User: The target is a DUF5753 domain-containing protein from Deinococcus.

Target sequence: MGWRIFATAEIRDSHATLYLTPQQTVCLRAKAGEALLLDRAYATVEDAIMDAAVQPQLPQPLYDALLDAVERRSHAEAEELRWTPQWPDDS

Starting nanobody: QVQLQESGGGLVQPGGSLRLSCAASGSIPNIQYMGWYRQTPGNQRELVATIFKYGLTNYADSLKGRFTISRENAENTVYLQMNSLKPEDTAIYYCKYLQRGPSGYSAEYWGQGTQVTVSS

Modelled complex:
Amino acid sequence: MGWRIFATAEIRDSHATLYLTPQQTVCLRAKAGEALLLDRAYATVEDAIMDAAVQPQLPQPLYDALLDAVERRSHAEAEELRWTPQWPDDS
Amino acid sequence: QVQLQESGGGLVQPGGSLRLSCAASGSIPNIQYMGWYRQTPGNQRELVATIFKYGLTNYADSLKGRFTISRENAENTVYLQMNSLKPEDTAIYYCKYLQRGPSGYSAEYWGQGTQVTVSS
Repeated sequence: MGWRIFATAEIRDSHATLYLTPQQTVCLRAKAGEALLLDRAYATVEDAIMDAAVQPQLPQPLYDALLDAVERRSHAEAEELRWTPQWPDDS
Repeated sequence: QVQLQESGGGLVQPGGSLRLSCAASGSIPNIQYMGWYRQTPGNQRELVATIFKYGLTNYADSLKGRFTISRENAENTVYLQMNSLKPEDTAIYYCKYLQRGPSGYSAEYWGQGTQVTVSS
């Protein structure tokens, strides 16, 4: 019983991984080379992304790549399960 | 300085609908997310909904299916469509924009709040 990668992103020698724990919580780990930038646990993926948005040590390109990977993962899961998300129209 | 202004609040009967809007008085570059919070007297502000830079949304569990957050990219305007309103939704609603500057430090912008009252 181990951890499962939900999303990962990489820019140059920096990378970020969002992974699920066996307890169904979320961890976000980010490194630049060997330097640890962030290693925190959250209740949800969305909580992790909200916290990452305010972390000054997390480079903007890496955050943008991580956010994009999270969005692609949700979209791919919907298509893989033949689920079509219903988006509200802009009123 | 750039200011946020909410609009669309007011008095509505149970089961009714309201649409809140939030607009910035000027340009705020590099907005990471925009959102809505609400507050009742004696309590902390609670998250209602968030919309992230590229469209991912997040809602408080109790509000899923009744409230919808959306945005207008050209004017950095965020909306909250509130349907099937209940007396428990009575609160002051605040919008928030989170900006991240070039150095990586963030700035929070908050509106002054708009009152929503759901009552017979």

Model: The structures are computed, and every binding effect is a prediction drawn from them, not a measurement.

User: Numbering each chain sequentially, what does S to Y at position 106 of the binder do?

Model: Predicted binding is essentially unchanged, so the starting design remains the parent sequence. This CDR3 serine only grazes target V54. The tyrosine cannot be placed reliably, and its extra bulk brings no evident benefit.

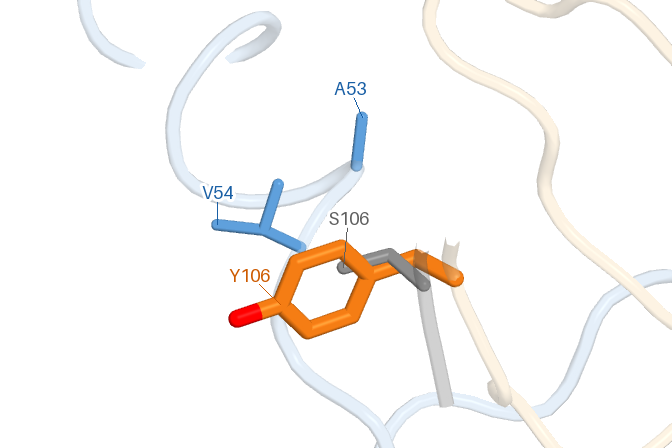
S to Y at position 106, with the old side chain gray, the new one orange and target A53 and V54 blue. In every panel, a dashed line is a polar contact in that particular model; the text follows the consensus of the predictions, so the two can differ.

User: What about Y to R at position 54?

Model: The predicted effect is positive, and this design becomes the parent sequence. The CDR2 tyrosine rests against target L67. Arginine keeps that contact, lies against target D64 and forms salt bridges with D64 and D68. It probably suits this helix because its hydrocarbon stem can cover the leucine while its charged tip reaches the neighboring acids.

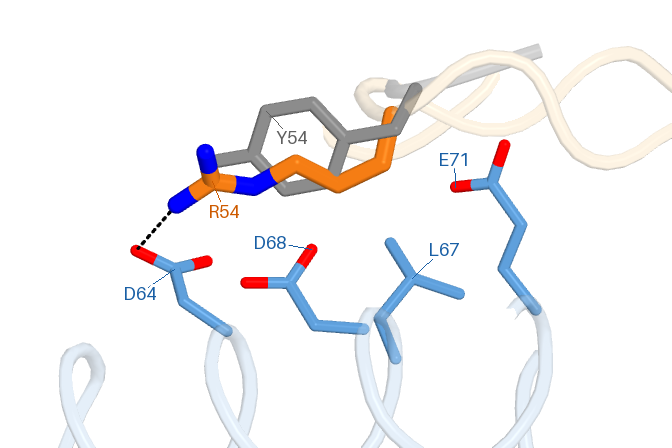
Y to R at position 54, beside target D64, L67, D68 and E71.

User: And Q to F at position 32?

Model: This design scores below the parent sequence. In CDR1, the glutamine sits against target A53 and Y63 and hydrogen-bonds to Q60 and the A53 backbone. Phenylalanine's placement is uncertain, but its ring can make neither hydrogen bond, which may explain the loss.

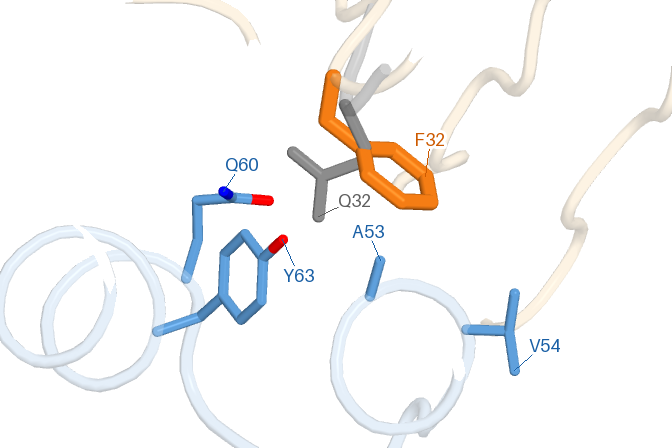
Q to F at position 32, overlaid on the earlier pose near target A53, Q60 and Y63.

User: How does R to H at position 100 fare?

Model: Predicted binding is greatly reduced. This CDR3 arginine hydrogen-bonds to the backbone of Q55, P56 and L58 in a target loop. The variant has no dependable pose, but histidine is shorter and mostly uncharged, so it probably cannot reach several backbone oxygens as arginine can.

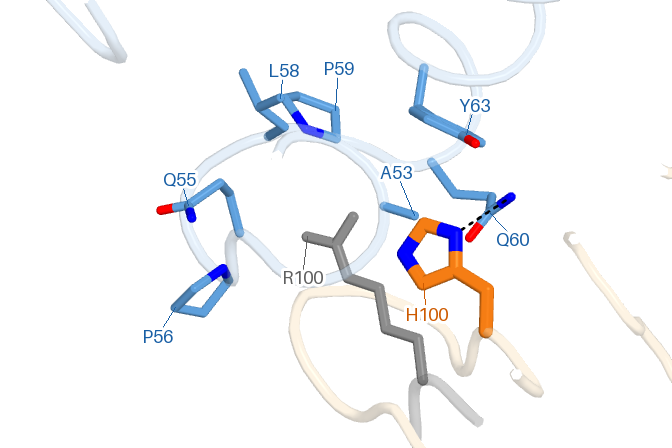
R to H at position 100, with target Q55, P56, L58 and Q60.

User: What happens with Y to K at position 33, T to S at position 50, R to H at position 100 and S to R at position 106?

Model: The combination is predicted to be strongly deleterious. In the parent sequence, binder Y33 covers target M50 and A53, binder T50 brushes M50, and binder S106 meets target V54. The new contacts are uncertain. The histidine edit causes a large drop by itself, so the other three cannot be judged here.

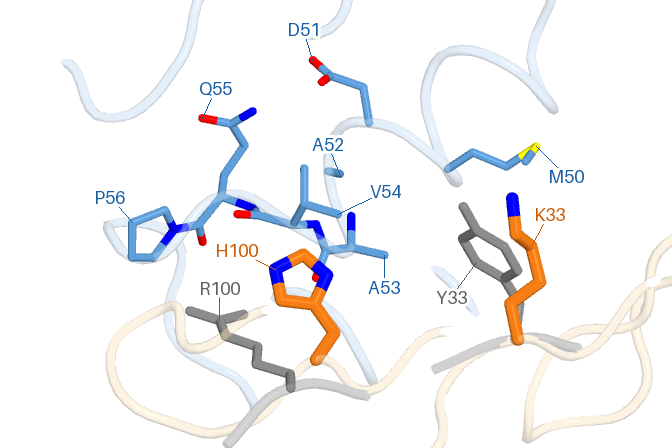
R to H at position 100 and Y to K at position 33, overlaid on the earlier pose near target M50, A53 and Q55.

User: What does Y to I at position 33 do?

Model: It scores far below the parent sequence. The CDR1 tyrosine lies against M50 and A53 on a target helix. Isoleucine yields no trustworthy pose, and since it is also hydrophobic, the site may need the reach and flat face of a ring.

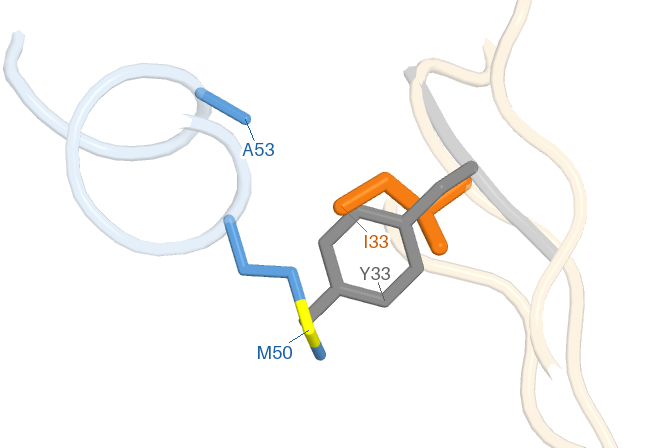
Y to I at position 33, overlaid on the earlier pose beside target M50 and A53.

User: How about F to E at position 52, K to H at position 53, L to D at position 98 and R to L at position 100?

Model: The predicted effect is strongly negative. Binder F52 contacts target I49, M50 and L67, binder K53 pairs with target D64, and binder L98 rests on target A53 and V54. The edits put acids at two nonpolar contacts while removing the salt-bridging lysine and the loop-binding arginine. Any of these could hurt, and the modeled arrangement is too uncertain to say more.

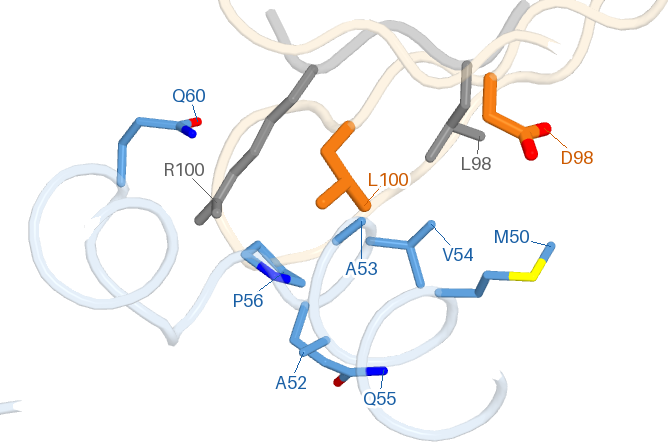
R to L at position 100 and L to D at position 98, overlaid on the earlier pose near target A53, V54 and Q55.

User: And F to R at position 52 alone?

Model: Predicted binding is sharply reduced. The CDR2 phenylalanine spans a hydrophobic patch formed by target I49, M50 and L67. Where arginine settles is unclear, but losing the ring and bringing a charge onto that patch are both plausible costs.

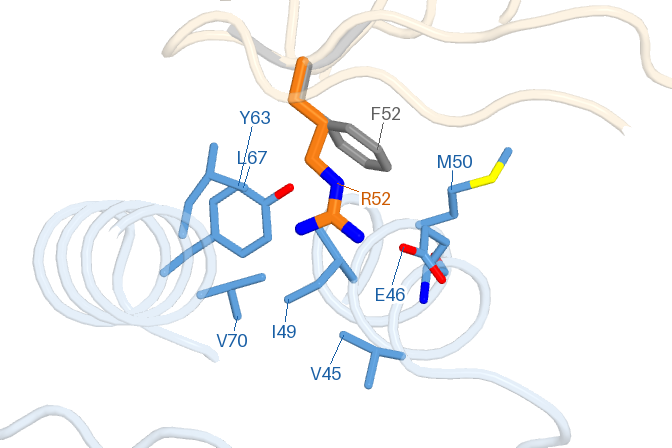
F to R at position 52, overlaid on the earlier pose among target I49, M50 and L67.

User: What about R to Q at position 54, N to R at position 58, R to G at position 100 and S to R at position 106?

Model: This design scores far below the parent sequence. It gives up the arginine that pairs with target D64 and D68, as well as the one that holds the target loop. Binder N58 and S106 contact target E46 and V54, respectively. Arginines there have no clear placement and evidently do not compensate, though no single edit can be blamed.

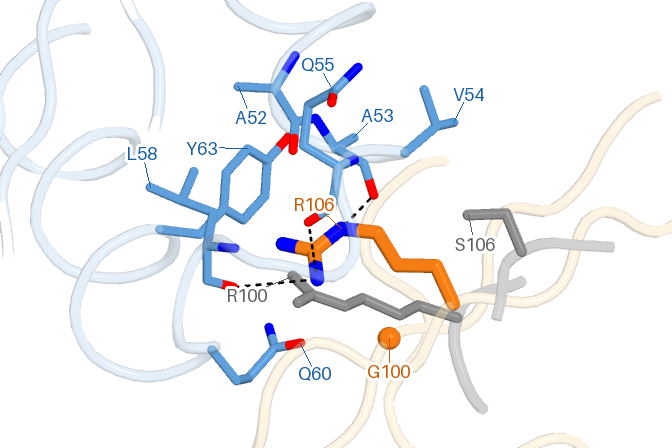
S to R at position 106 and R to G at position 100, with target A53, V54, Q55 and L58.

User: How does K to R at position 53 fare?

Model: Predicted binding is greatly improved, and the edit joins R54 in the parent sequence. The CDR2 lysine forms a salt bridge with target D64 and touches L67. Arginine keeps the bridge but lies against target Q60 and Y63, while binder L56 gains packing against target V70 and E71. Arginine's broad, flat tip may seat the whole loop better along this helix.

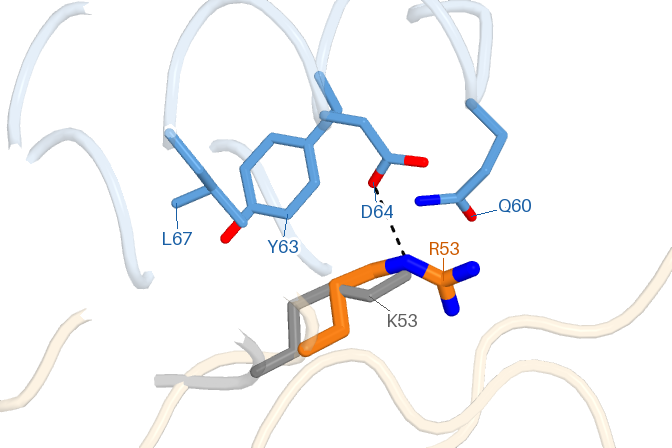
K to R at position 53, with target Q60, Y63, D64 and L67.

User: What does R to P at position 100 do?

Model: It is predicted to be highly deleterious. Proline cannot donate the hydrogen bonds that arginine makes to the backbone of target Q55, P56 and L58. It might also distort CDR3, although there is no reliable pose to show that.

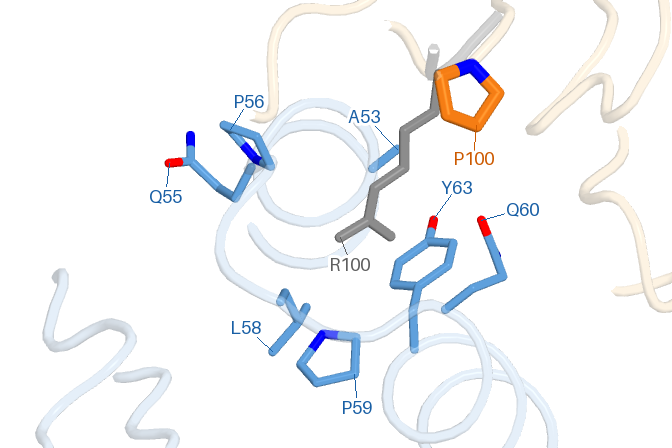
R to P at position 100, overlaid on the earlier pose near target Q55, P56 and L58.

User: And F to G at position 52, R to K at position 54, R to G at position 100 and S to N at position 106?

Model: Together they have a large negative predicted effect. The glycines remove both the ring on target I49, M50 and L67 and the side chain bonded to the target loop. Lysine preserves the charge that pairs with target D68, and asparagine replaces the serine beside target V54, but their contacts are unresolved. Earlier single edits make positions 52 and 100 the likeliest causes.

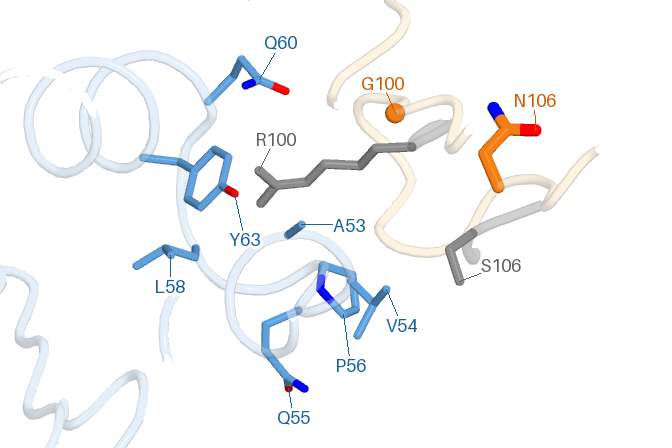
R to G at position 100 and S to N at position 106, overlaid on the earlier pose near target V54, Q55 and L58.

User: What happens with L to I at position 98, G to L at position 101, P to G at position 102 and Y to G at position 105?

Model: This design scores above the parent sequence and replaces it, carrying all four CDR3 edits forward. Binder L98 rests against target V54, whereas isoleucine only skims it. The other three positions make no consistent target contact before or after. Binder Q32 also loses its packing against target Y63 and its hydrogen bond to the A53 backbone. The contacts therefore do not explain the gain. A change in loop shape or flexibility is possible, but no edit can be credited individually.

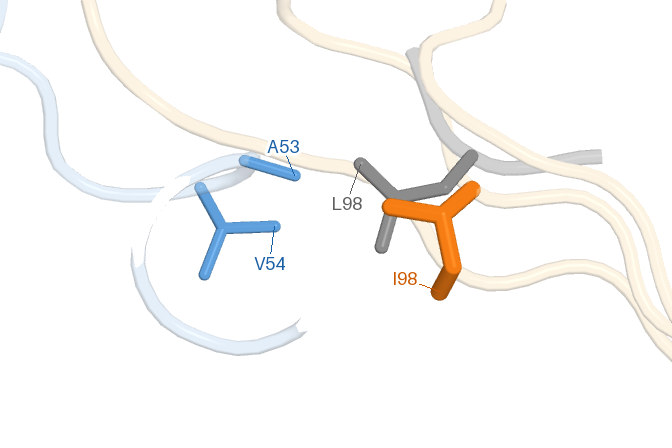
L to I at position 98, beside target A53 and V54.

User: How about Y to V at position 33, T to F at position 50, F to L at position 52 and L to W at position 56?

Model: Predicted binding is much reduced. The binder's two rings around target M50 give way to smaller aliphatic side chains. Meanwhile, bulky rings replace binder T50, at the edge of that methionine, and binder L56, on target V70 and E71. A poorer shape fit is plausible even though every new residue is hydrophobic, but the pose is uncertain and the effects cannot be separated.

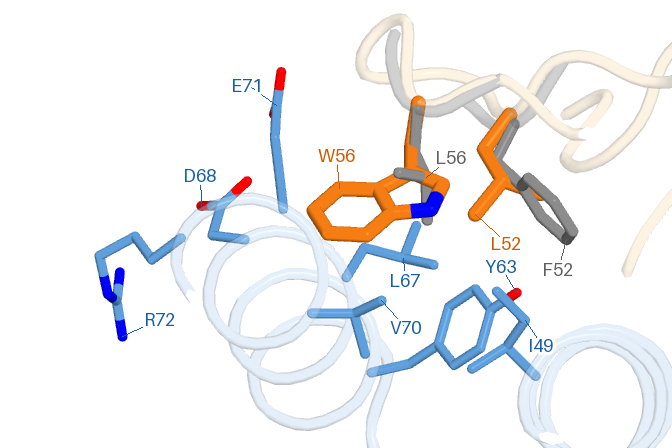
L to W at position 56 and F to L at position 52, overlaid on the earlier pose near target I49, L67, V70 and E71.

User: What about R to Y at position 53?

Model: The predicted effect is strongly negative. Arginine lies against target Q60 and Y63 and pairs with D64, while tyrosine makes only glancing contact with Q60 and D64. Binder L56 loses target V70, and binder R100 trades a hydrogen bond to the target A52 backbone for one to Q60. Taken with the lysine result, this suggests the site favors positive charge and a flat group together.

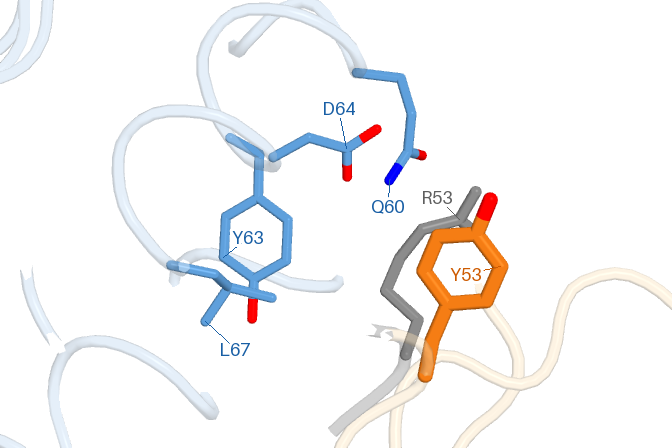
R to Y at position 53, with target Q60, Y63, D64 and L67.

User: And R to L at position 100?

Model: The design scores far below the parent sequence, in which the arginine now hydrogen-bonds to the backbone of target A52, A53 and L58. Leucine cannot be positioned with confidence, and its side chain has no donors. As with histidine and proline, losing arginine's long polar reach is the likely cause.

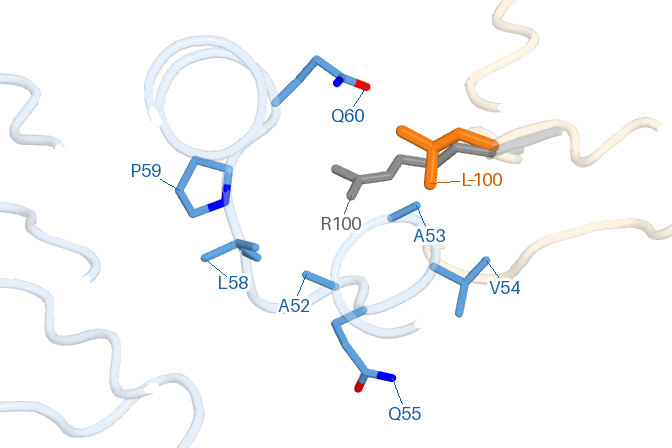
R to L at position 100, overlaid on the earlier pose near target A52, A53 and L58.

User: Which design is best overall?

Model: The best combines R53 and R54 in CDR2 with I98, L101, G102 and G105 in CDR3. Its predicted binding is greatly improved over the start, and its interface is modeled with confidence.

Final sequence: QVQLQESGGGLVQPGGSLRLSCAASGSIPNIQYMGWYRQTPGNQRELVATIFRRGLTNYADSLKGRFTISRENAENTVYLQMNSLKPEDTAIYYCKYIQRLGSGGSAEYWGQGTQVTVSS

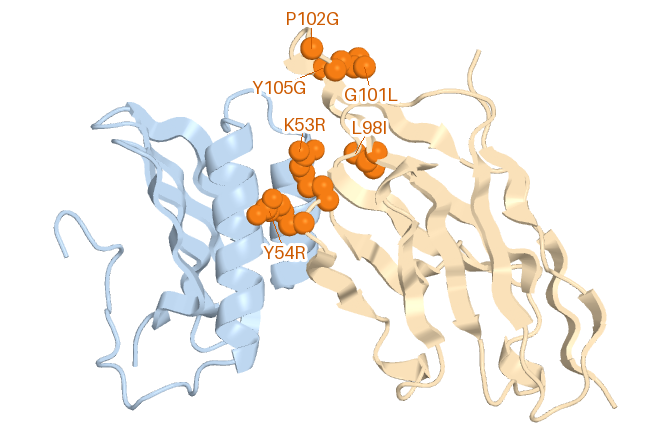
The final complex, with the target pale blue, the binder pale orange and side chains that differ from the start as orange spheres.

User: What does this target want from a binder?

Model: The predictions favor arginines at binder positions 53 and 54, packing along the target helix and pairing with D64 and D68. They favor aromatic Y33 and F52 on the binder over the hydrophobic patch around target M50. For hydrogen bonds, they favor binder Q32 beside target Q60, and especially binder R100 against the target backbone. Binder L56, N58 and S106 add packing, though their preferences are less clear.

The edits to avoid, by these predictions, are replacing R100, swapping the rings at 33 and 52 for smaller or charged side chains, and putting an aromatic ring at 32 or 53. There appears to be more freedom in the CDR3 positions around R100, provided that arginine stays.